Q: The target is the bAvd-like domain-containing protein from Bacteroidales, with this sequence: MIASETQVWRDTERLVSYLIDITMLFPKAYKFTIGQKITNVSLELFEYIQLANMTTDVNNRKRYLQGFQVKFELLKVLLRLSTEKKVITLKQTASITTIVVGIGKQISAWKNRQ
The starting antibody, given as its heavy-chain and light-chain variable domains, is: VH: EVQLVESGAEVKKPGSSVKVSCKASGGTSILYYDSWVRQAPGQGLEWMGGIFPSSGDANYAQKFQGRVTITADRSTSTVYMELSGLRSEDTAVYYCARHEYLYGPGQRFLWGRGTLVTVSS VL: QSVLTQPPSASGTPGQRVTISCSGSSSDTDNTLFYWYQQLPGTAPKLLIYRDNKASSGVPDRFSGSKSGTSASLAISGLRSEDEADYYCATYDILIYVWVFGGGTKLTVL

The two are predicted to dock like this:
Amino acid sequence: MIASETQVWRDTERLVSYLIDITMLFPKAYKFTIGQKITNVSLELFEYIQLANMTTDVNNRKRYLQGFQVKFELLKVLLRLSTEKKVITLKQTASITTIVVGIGKQISAWKNRQ
Amino acid sequence: EVQLVESGAEVKKPGSSVKVSCKASGGTSILYYDSWVRQAPGQGLEWMGGIFPSSGDANYAQKFQGRVTITADRSTSTVYMELSGLRSEDTAVYYCARHEYLYGPGQRFLWGRGTLVTVSS
Amino acid sequence: QSVLTQPPSASGTPGQRVTISCSGSSSDTDNTLFYWYQQLPGTAPKLLIYRDNKASSGVPDRFSGSKSGTSASLAISGLRSEDEADYYCATYDILIYVWVFGGGTKLTVL
């Protein structure tokens, strides 16, 4: 299976495109700090999905999926800070949370099947 | 630099289908969303649907649901739009457009030059 | 489905400031971004304003966009004869990836 055809890739596309669109609206004080970090970390998620899908070694796949989870936890922290600073709205936070929960479940399930 | 080139103009009969292609050259972004937008003579712009070409995840305007299919071929960097059950009101210029999600402020929004599809009996 | 309403025409004289309105009805304004396109006769649309108020590359400073609730406005200051074109607003729902275009405004420079 090609990595880009997986459901977790599709959901990651949705999350990352959403985050890039909203971080461009951040006030200047946050756009090139927290906003830039959000976009950088979120784009890295695709690489971990690609690596996990391509490897045939179970131990390496678990490592890549754990790498995804580490970056994903950092992303959640950055998003929580953004909500606390009111640079993203509660409605945007609710939209993000739905996607984030779905991705987290998919990655955990994939890792547990290894 | 990325360029979008649509396939050539076509003349079609009512009831038939048309498949228009849009080839991208020079793109390097991992994340982008491609749209098809049409414009009938003397009319405004009308969004038909779009696709994330990497995943093949497509979305359609409700007006065109069931008549339009958007697909992507990653190996040739080409996106396709097929419109079925053609009627004279489908005569329009069909544009492809790309939103590239570049890191930082250098995001790109590209339009092809369009291709005319004429539906006549 | 969402509808974007623009005046069908607008006009001004060289040097004036012209605004073009765009009224929407979306209830999800936090997830809705406004875009503005210029279309010269016989050409493809050109992006002027993206994400409510960001000028696209190469767009002169005299073009500006703003958003208020479900509505948006394109302002053109220092109007020039080459600004005579059709102008389209559009919305992009960033949650569901849906575009809607306004009906367009024909700007005449007198």
């Amino acid at each position: 299976m090609i990595a880009s055809e997986t459901q977790v890739w599709r959901d990651t596309e949705r999350l990352v495109s959403y985050l890039i669109d909203i971080t461009m609206l951040f006030p200047k004080a946050y756009k090139f700090t927290i906003g830039q970090k959000i976009t950088n970390v979120s784009l890295e998620l695709f690489e971990y999905i690609q690596l996990a899908n391509m490897t045939t070694d179970v131990n390496n796949r678990k490592r890549y999926l754990q790498g995804f989870q580490v970056k994903f936890e950092l992303l959640k922290v950055l998003l929580r800070l953004s909500t606390e600073k009111k640079v993203i709205t509660l409605k945007q936070t609710a939209s993000i949370t739905t996607i984030v929960v779905g991705i987290g479940k998919q990655i955990s399930a994939w890792k547990n099947r290894q | 630099e990325v360029q979008l080139v649509e396939s050539g103009a076509e003349v079609k009969k009512p009831g038939s289908s048309v498949k228009v292609s849009c080839k991208a050259s020079g793109g390097t972004s991992i994340l982008y969303y491609d749209s098809w937008v049409r414009q009938a003579p003397g009319q405004g712009l009308e969004w038909m649907g779009g696709i994330f070409p990497s995943s093949g995840d497509a979305n359609y305007a409700q007006k065109f649901q069931g008549r339009v299919t958007i697909t992507a071929d990653r190996s040739t960097s080409t996106v396709y739009m097929e419109l079925s059950g053609l009627r004279s009101e489908d005569t329009a210029v069909y544009y492809c457009a790309r939103h590239e999600y570049l890191y930082g402020p250098g995001q790109r929004f590209l339009w092809g030059r369009g291709t005319l599809v004429t539906v006549s009996s | 489905q969402s509808v974007l309403t623009q005046p069908p025409s607008a006009s001004g004289t060289p040097g004036q400031r012209v605004t073009i309105s765009c009224s929407g009805s979306s209830s999800d304004t936090d997830n809705t971004l406004f875009y503005w396109y210029q279309q010269l006769p016989g050409t493809a649309p050109k992006l002027l304003i993206y994400r409510d108020n960001k000028a696209s590359s190469g767009v002169p400073d005299r073009f500006s966009g703003s958003k208020s609730g479900t509505s948006a406005s394109l302002a053109i200051s220092g109007l020039r004869s080459e600004d005579e074109a059709d102008y389209y607003c559009a919305t992009y729902d960033i949650l569901i990836y849906v575009w809607v275009f306004g009906g367009g405004t024909k700007l005449t420079v007198l």
Every structure and every binding effect discussed here is a computer prediction; none of these antibodies has been made or tested in a laboratory. Counting residues sequentially along each chain, take heavy-chain S55N first. Ser55 sits in CDR-H2, lies against the target's Arg10 and hydrogen-bonds to its Glu13. What does the replacement do?

A: The design is expected to be a much weaker binder, so the template keeps Ser55. Asn55 still reaches Arg10 and Glu13, and it adds contact with Trp9 and a hydrogen bond from its own backbone to Arg10. Elsewhere, heavy-chain Leu31 loses Val16 and Tyr101 loses Ile20. Asparagine is larger than serine, so crowding is a plausible reason.

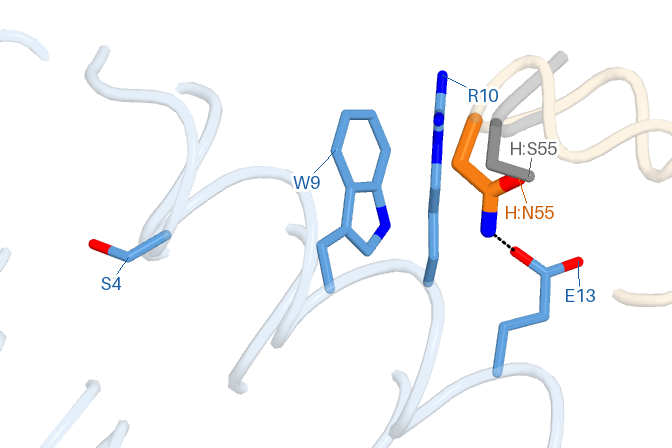
Heavy-chain S55N beside target residues Ser4, Trp9, Arg10 and Glu13, with the old side chain in gray, the new one in orange and the target in blue. Only one of the repeated predictions is pictured each time, with dashes for its possible hydrogen bonds; the text goes by what most predictions agree on, which may be fewer bonds.

Q: Next is light-chain Y97R, in CDR-L3. Tyr97 packs against the target's Arg14 and hydrogen-bonds to that residue's backbone. How does arginine fare there?

A: This design is expected to be a stronger binder, and Arg97 enters the template. The contacts don't explain why: the tyrosine's interactions disappear, and Arg97 sits near Arg14, which carries the same positive charge. Heavy-chain Ser55 does gain contact with Trp9 and a backbone hydrogen bond to Arg10, but that is a modest change to set against the loss.

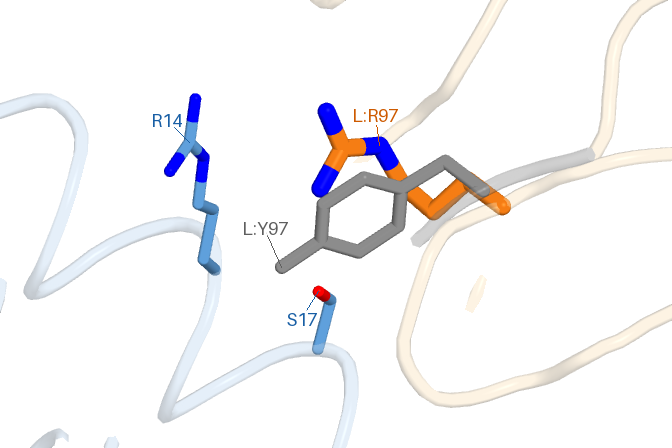
Light-chain Y97R beside target residues Arg14 and Ser17.

Q: Now three replacements together: heavy-chain S54R + P105Y and light-chain L33R. Ser54, in CDR-H2, only grazes Trp9, Glu13 and Phe46; Pro105, in CDR-H3, has no lasting contact; Leu33, in CDR-L1, packs on Leu25. What is the result?

A: A stronger binder is expected, and all three replacements join the template. Arg54 forms a salt bridge with Glu5 and packs on Trp9. Tyr105 settles among Thr23, Met24, Lys31, Phe32, Gln36 and Thr39, and hydrogen-bonds to the backbone of Lys31, Gly35 and Gln36. Arg33 keeps Leu25 and hydrogen-bonds to the backbone of Asp21. Tyrosine probably suits its site by being both aromatic and polar, though the gain can't be divided among the three.

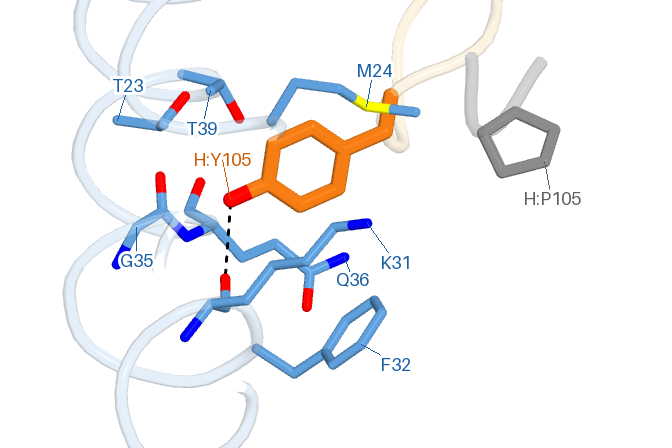
Heavy-chain P105Y beside target residues Thr23, Met24, Lys31, Phe32, Gly35, Gln36 and Thr39, with the old binder laid onto the new pose.

Q: What about heavy-chain L31E + Y105D with light-chain R51S? Leu31, in CDR-H1, packs on Glu13, Val16, Ser17, Leu43 and Phe46. Tyr105 has the contacts just described. Arg51, in CDR-L2, packs on Asp21 and Met24 and forms a salt bridge with Asp21.

A: The combination is expected to be a much weaker binder, and the template stays as it is. The prediction no longer places the antibody reliably, so there are no new contacts to read. One likely factor is charge: Glu31 would put a negative group where a greasy side chain had been, close to the target's own Glu13. The three effects can't be separated.

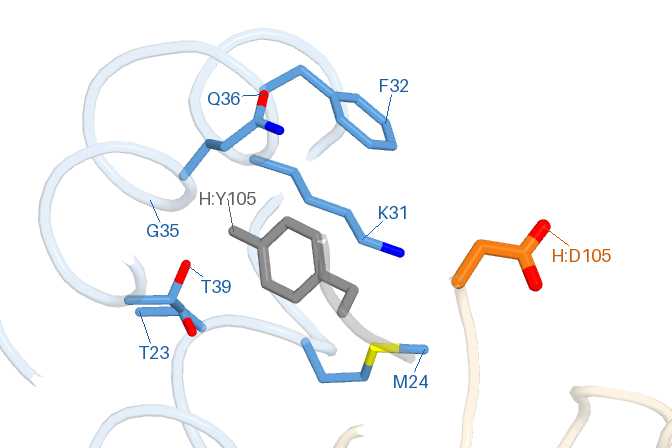
Heavy-chain Y105D, laid onto the earlier design's pose, beside target residues Thr23, Met24, Lys31, Phe32, Gly35, Gln36 and Thr39.

Q: Consider three light-chain replacements, D28S + R51Y + R97Y. Asp28, in CDR-L1, forms a salt bridge with Lys91; Arg51 pairs with Asp21; Arg97 lies near Arg14.

A: Here too the design is expected to be a much weaker binder, and none of the three is kept. Ser28 has no lasting contact. Tyr51 still packs on Asp21 and Met24 and hydrogen-bonds to Asp21, while Tyr97 regains Arg14 and adds a hydrogen bond to Ser17. Heavy-chain Asp57 gains a salt bridge with Arg10, but Arg54 loses the one with Glu5. The lost charge pairs at Lys91, Asp21 and Glu5 probably outweigh the gains.

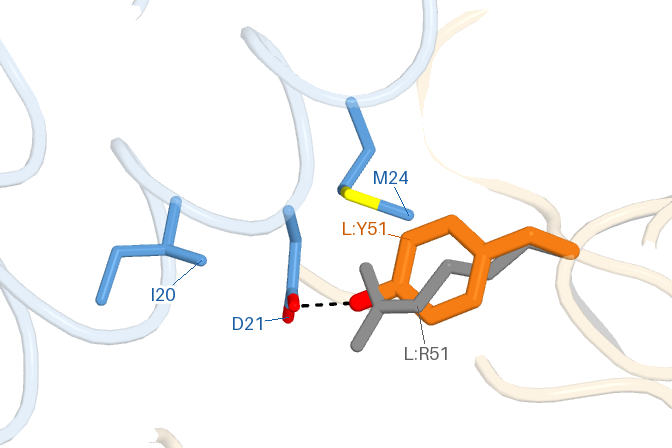
Light-chain R51Y beside target residues Ile20, Asp21 and Met24.

Q: Take heavy-chain H99R alone. His99 is in CDR-H3 and makes only slight contact with the target's Asp21.

A: Predicted binding is about the same, so the template keeps His99. Arg99 does form a salt bridge with Asp21, as opposite charges should. But light-chain Arg51 already pairs with that aspartate, which may be why a second partner adds little.

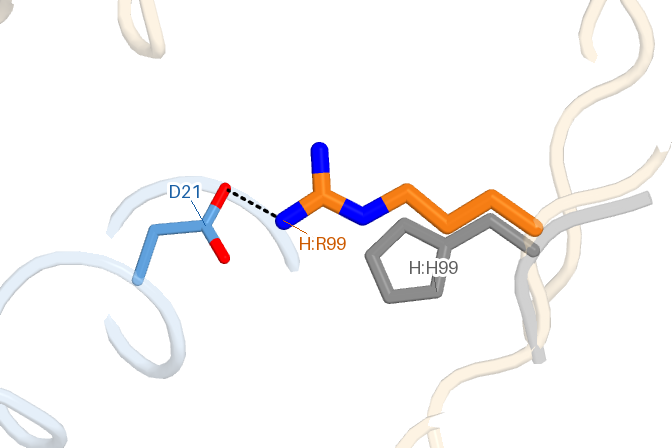
Heavy-chain H99R beside target residue Asp21.

Q: Next, heavy-chain D57S with light-chain Y92D + I94D. Asp57, in CDR-H2, packs on Arg10 and forms a salt bridge with Arg14. In CDR-L3, Tyr92 brushes Asp21, and Ile94 packs on Tyr18, Asp21 and Ile22.

A: It is expected to be a much weaker binder, and the template is unchanged. Again the antibody can't be placed with confidence, so its new contacts are unknown. The two new light-chain aspartates would bring negative charge towards Asp21, a likely source of repulsion, but no single replacement can be blamed.

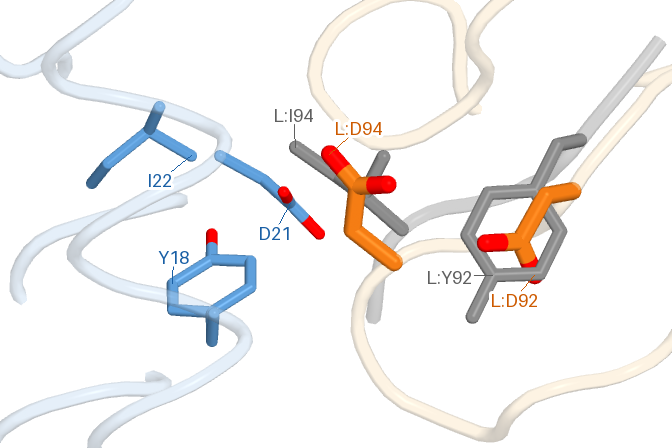
Light-chain Y92D and I94D beside target residues Tyr18, Asp21 and Ile22.

Q: H99R returns, now with light-chain N53K + V98I. Neither Asn53, in CDR-L2, nor Val98, in CDR-L3, has a steady contact with the target.

A: This trio is expected to be a stronger binder, and all three replacements enter the template. Arg99 again pairs with Asp21, while Lys53 and Ile98 still touch nothing steadily. Light-chain Arg51 gives up Asp21 and Met24 and packs on Leu25 instead; heavy-chain Tyr101 loses its hydrogen bond to Asp21, and light-chain Asp30 gains one to Thr89. The contacts don't show where the improvement arises, since H99R made no real difference alone.

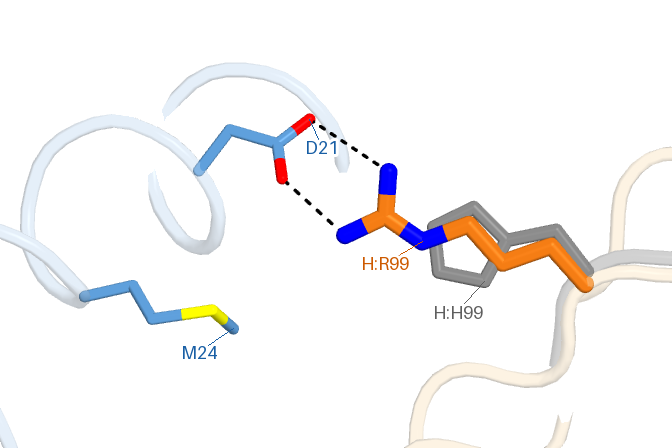
Heavy-chain H99R, from the three-replacement design, beside target residues Asp21 and Met24.

Q: Light-chain K53L tests that new lysine by itself. Lys53 has no steady target contact. Does leucine change anything?

A: Essentially no change is predicted, and Lys53 stays in the template. Leu53 has no steady contact either, so the position seems to sit outside the working interface.

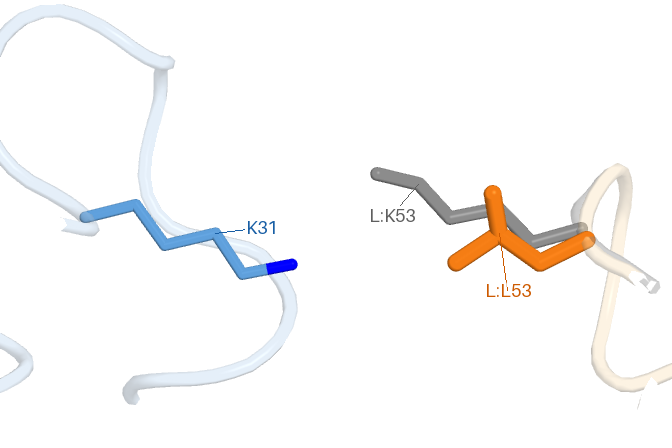
Light-chain K53L near target residue Lys31.

Q: Now heavy-chain Y103I with light-chain D30T + N31R. Tyr103, in CDR-H3, packs on Asn40 and Leu43. In CDR-L1, Asp30 packs on Thr89 and Gln92 and hydrogen-bonds to both, using its backbone for Gln92; Asn31 packs on and hydrogen-bonds to Tyr18.

A: A much weaker binder is expected, and the template is kept. Ile103 merely grazes Leu43, and Thr30 and Arg31 hold no steady contact. Arg33 also loses its hydrogen bond to the backbone of Asp21. The likely reason is the loss of polar and aromatic contacts on both chains at once, with no way to rank them.

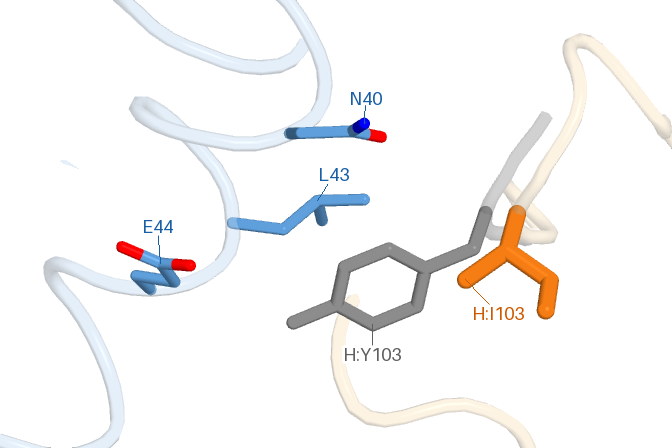
Heavy-chain Y103I beside target residues Asn40, Leu43 and Glu44.

Q: Heavy-chain D57A stands alone. Asp57 packs on Arg10 and forms a salt bridge with Arg14. What if that charge goes?

A: Predicted binding stays about the same, and the template retains Asp57. Ala57 still packs on Arg10 but can't pair with Arg14. That salt bridge therefore seems to contribute little, perhaps because it is exposed to water.

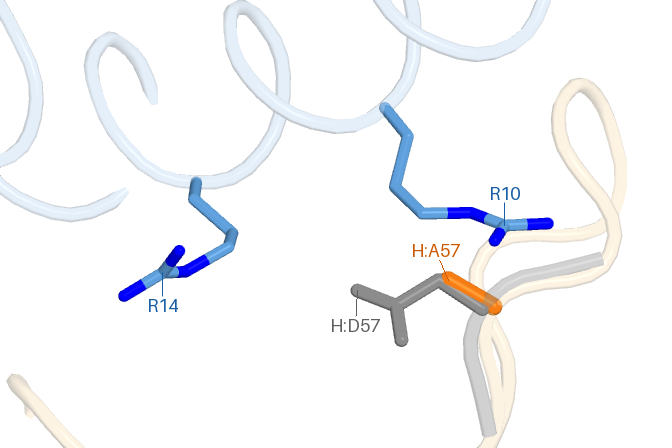
Heavy-chain D57A beside target residues Arg10 and Arg14.

Q: Next come heavy-chain F52K + Y105N and light-chain D28P. Phe52, in CDR-H2, packs on Glu13 and Ser17; Tyr105 fills its site around Met24 and Phe32; Asp28 pairs with Lys91.

A: This design is expected to be a much weaker binder, and the template stands. The whole pose shifts. Lys52 keeps only Glu13, Asn105 just grazes Met24, and Pro28 has no steady contact. Asparagine is smaller than tyrosine and has no ring, so it probably can't fill the same site, though the other two losses may matter as much.

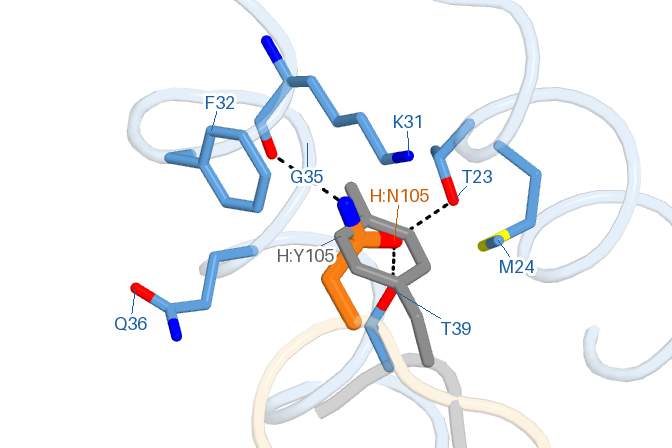
Heavy-chain Y105N beside target residues Thr23, Met24, Lys31, Phe32, Gly35, Gln36 and Thr39.

Q: What of heavy-chain R54H + Y105F with light-chain N31L? Arg54 pairs with Glu5 and packs on Trp9, Tyr105 both packs and hydrogen-bonds, and Asn31 holds Tyr18.

A: Much weaker binding is predicted, and nothing is carried forward. His54 keeps Trp9 but not Glu5, and Leu31 has no steady contact. Phe105 packs on nearly the same residues as tyrosine but makes none of its hydrogen bonds. Shape without polarity may not be enough there, although the other replacements also cost contacts.

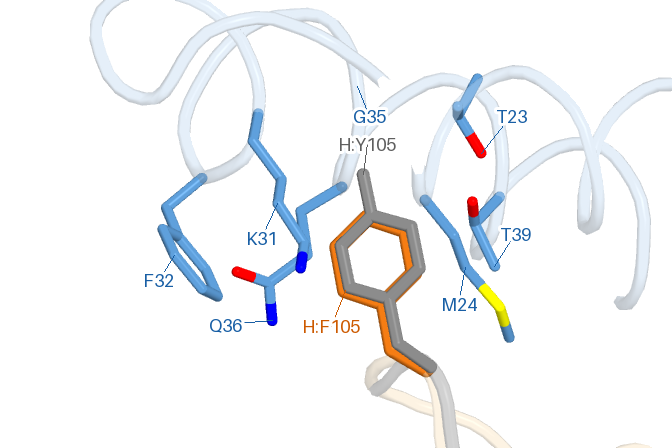
Heavy-chain Y105F beside target residues Thr23, Met24, Lys31, Phe32, Gly35, Gln36 and Thr39.

Q: Three heavy-chain replacements follow: R54S + D57S + Y103R. Arg54 pairs with Glu5, Asp57 with Arg14, and Tyr103 packs on Asn40 and Leu43.

A: The design is expected to be a much weaker binder, leaving the template as it was. Ser54 hydrogen-bonds to Glu13 but loses Glu5 and Trp9; Ser57 keeps only Arg10; Arg103 finds no steady contact. Since D57A alone is neutral, the lost Arg14 pair is an unlikely main cause, and suspicion falls on positions 54 and 103.

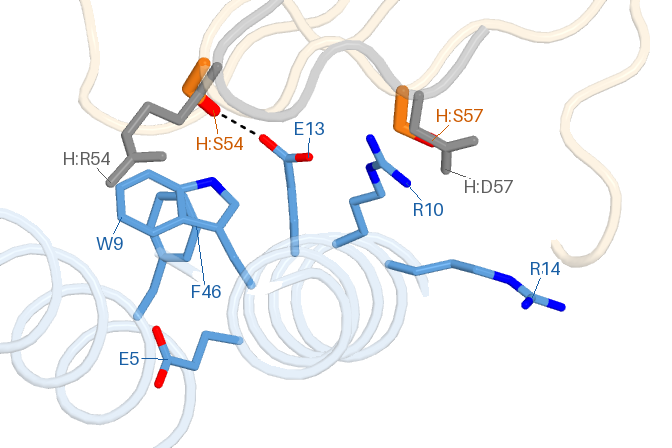
Heavy-chain R54S and D57S beside target residues Glu5, Trp9, Arg10, Glu13, Arg14 and Phe46.

Q: And heavy-chain L102Y + Y105R with light-chain N31G? Leu102, in CDR-H3, barely reaches Leu43, while Tyr105 and Asn31 have their usual contacts.

A: Once more a much weaker binder is expected, and the template is retained. Tyr102 only skims Thr39 and Leu43, and neither Arg105 nor Gly31 has a steady contact. Light-chain Asp28 and Asp30 also lose their bonds to Lys91, Thr89 and Gln92. Arginine's positive charge probably suits poorly a site that includes Lys31.

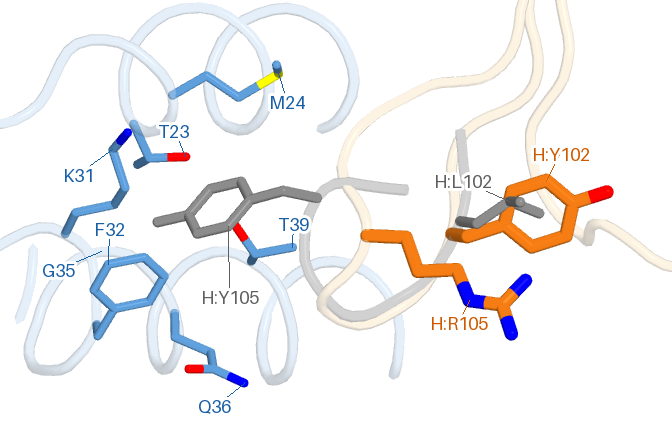
Heavy-chain Y105R and L102Y beside target residues Thr23, Met24, Lys31, Phe32, Gly35, Gln36 and Thr39.

Q: Which design is best overall?

A: It is the template formed when H99R + N53K + V98I were added, and it is predicted to bind much more strongly than the starting antibody. Its sequence is: VH: EVQLVESGAEVKKPGSSVKVSCKASGGTSILYYDSWVRQAPGQGLEWMGGIFPRSGDANYAQKFQGRVTITADRSTSTVYMELSGLRSEDTAVYYCARREYLYGYGQRFLWGRGTLVTVSS VL: QSVLTQPPSASGTPGQRVTISCSGSSSDTDNTRFYWYQQLPGTAPKLLIYRDKKASSGVPDRFSGSKSGTSASLAISGLRSEDEADYYCATYDILIRIWVFGGGTKLTVL

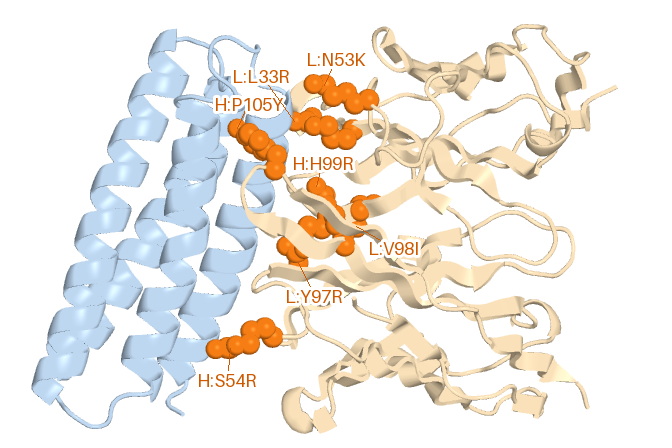
The whole final complex, with the target in pale blue, the binder in pale orange and the side chains that differ from the start as orange spheres.

Q: What does this target want from a binder?

A: The predictions favor a heavy chain with tyrosine at 105, where an aromatic ring and a polar group both find partners; Asp, Asn, Phe and Arg all appear in much weaker designs, though always alongside other replacements. They also favor arginine at 54, facing Glu5 and Trp9, tyrosine at 103, and greasy side chains at 31 and 52. Position 55 should stay small: S55N is the one single replacement predicted to do serious harm.

On the light chain, Asp28, Asp30 and Asn31 supply polar contacts to Lys91, Thr89, Gln92 and Tyr18, and Ile94 packs on Tyr18 and Asp21. Replacements at these sites appear only in weaker combinations, so their separate worth is uncertain. Arg97 is favored on its own evidence, but for no visible reason.

Some positions are forgiving: heavy-chain 57 tolerates alanine, and light-chain 53 accepts lysine or leucine. Arg99 pairs with Asp21, yet shows no benefit by itself. The main things to avoid are added negative charge near Glu13 or Asp21, and small or purely greasy replacements where a side chain now makes polar contacts, with heavy-chain 57 the known exception.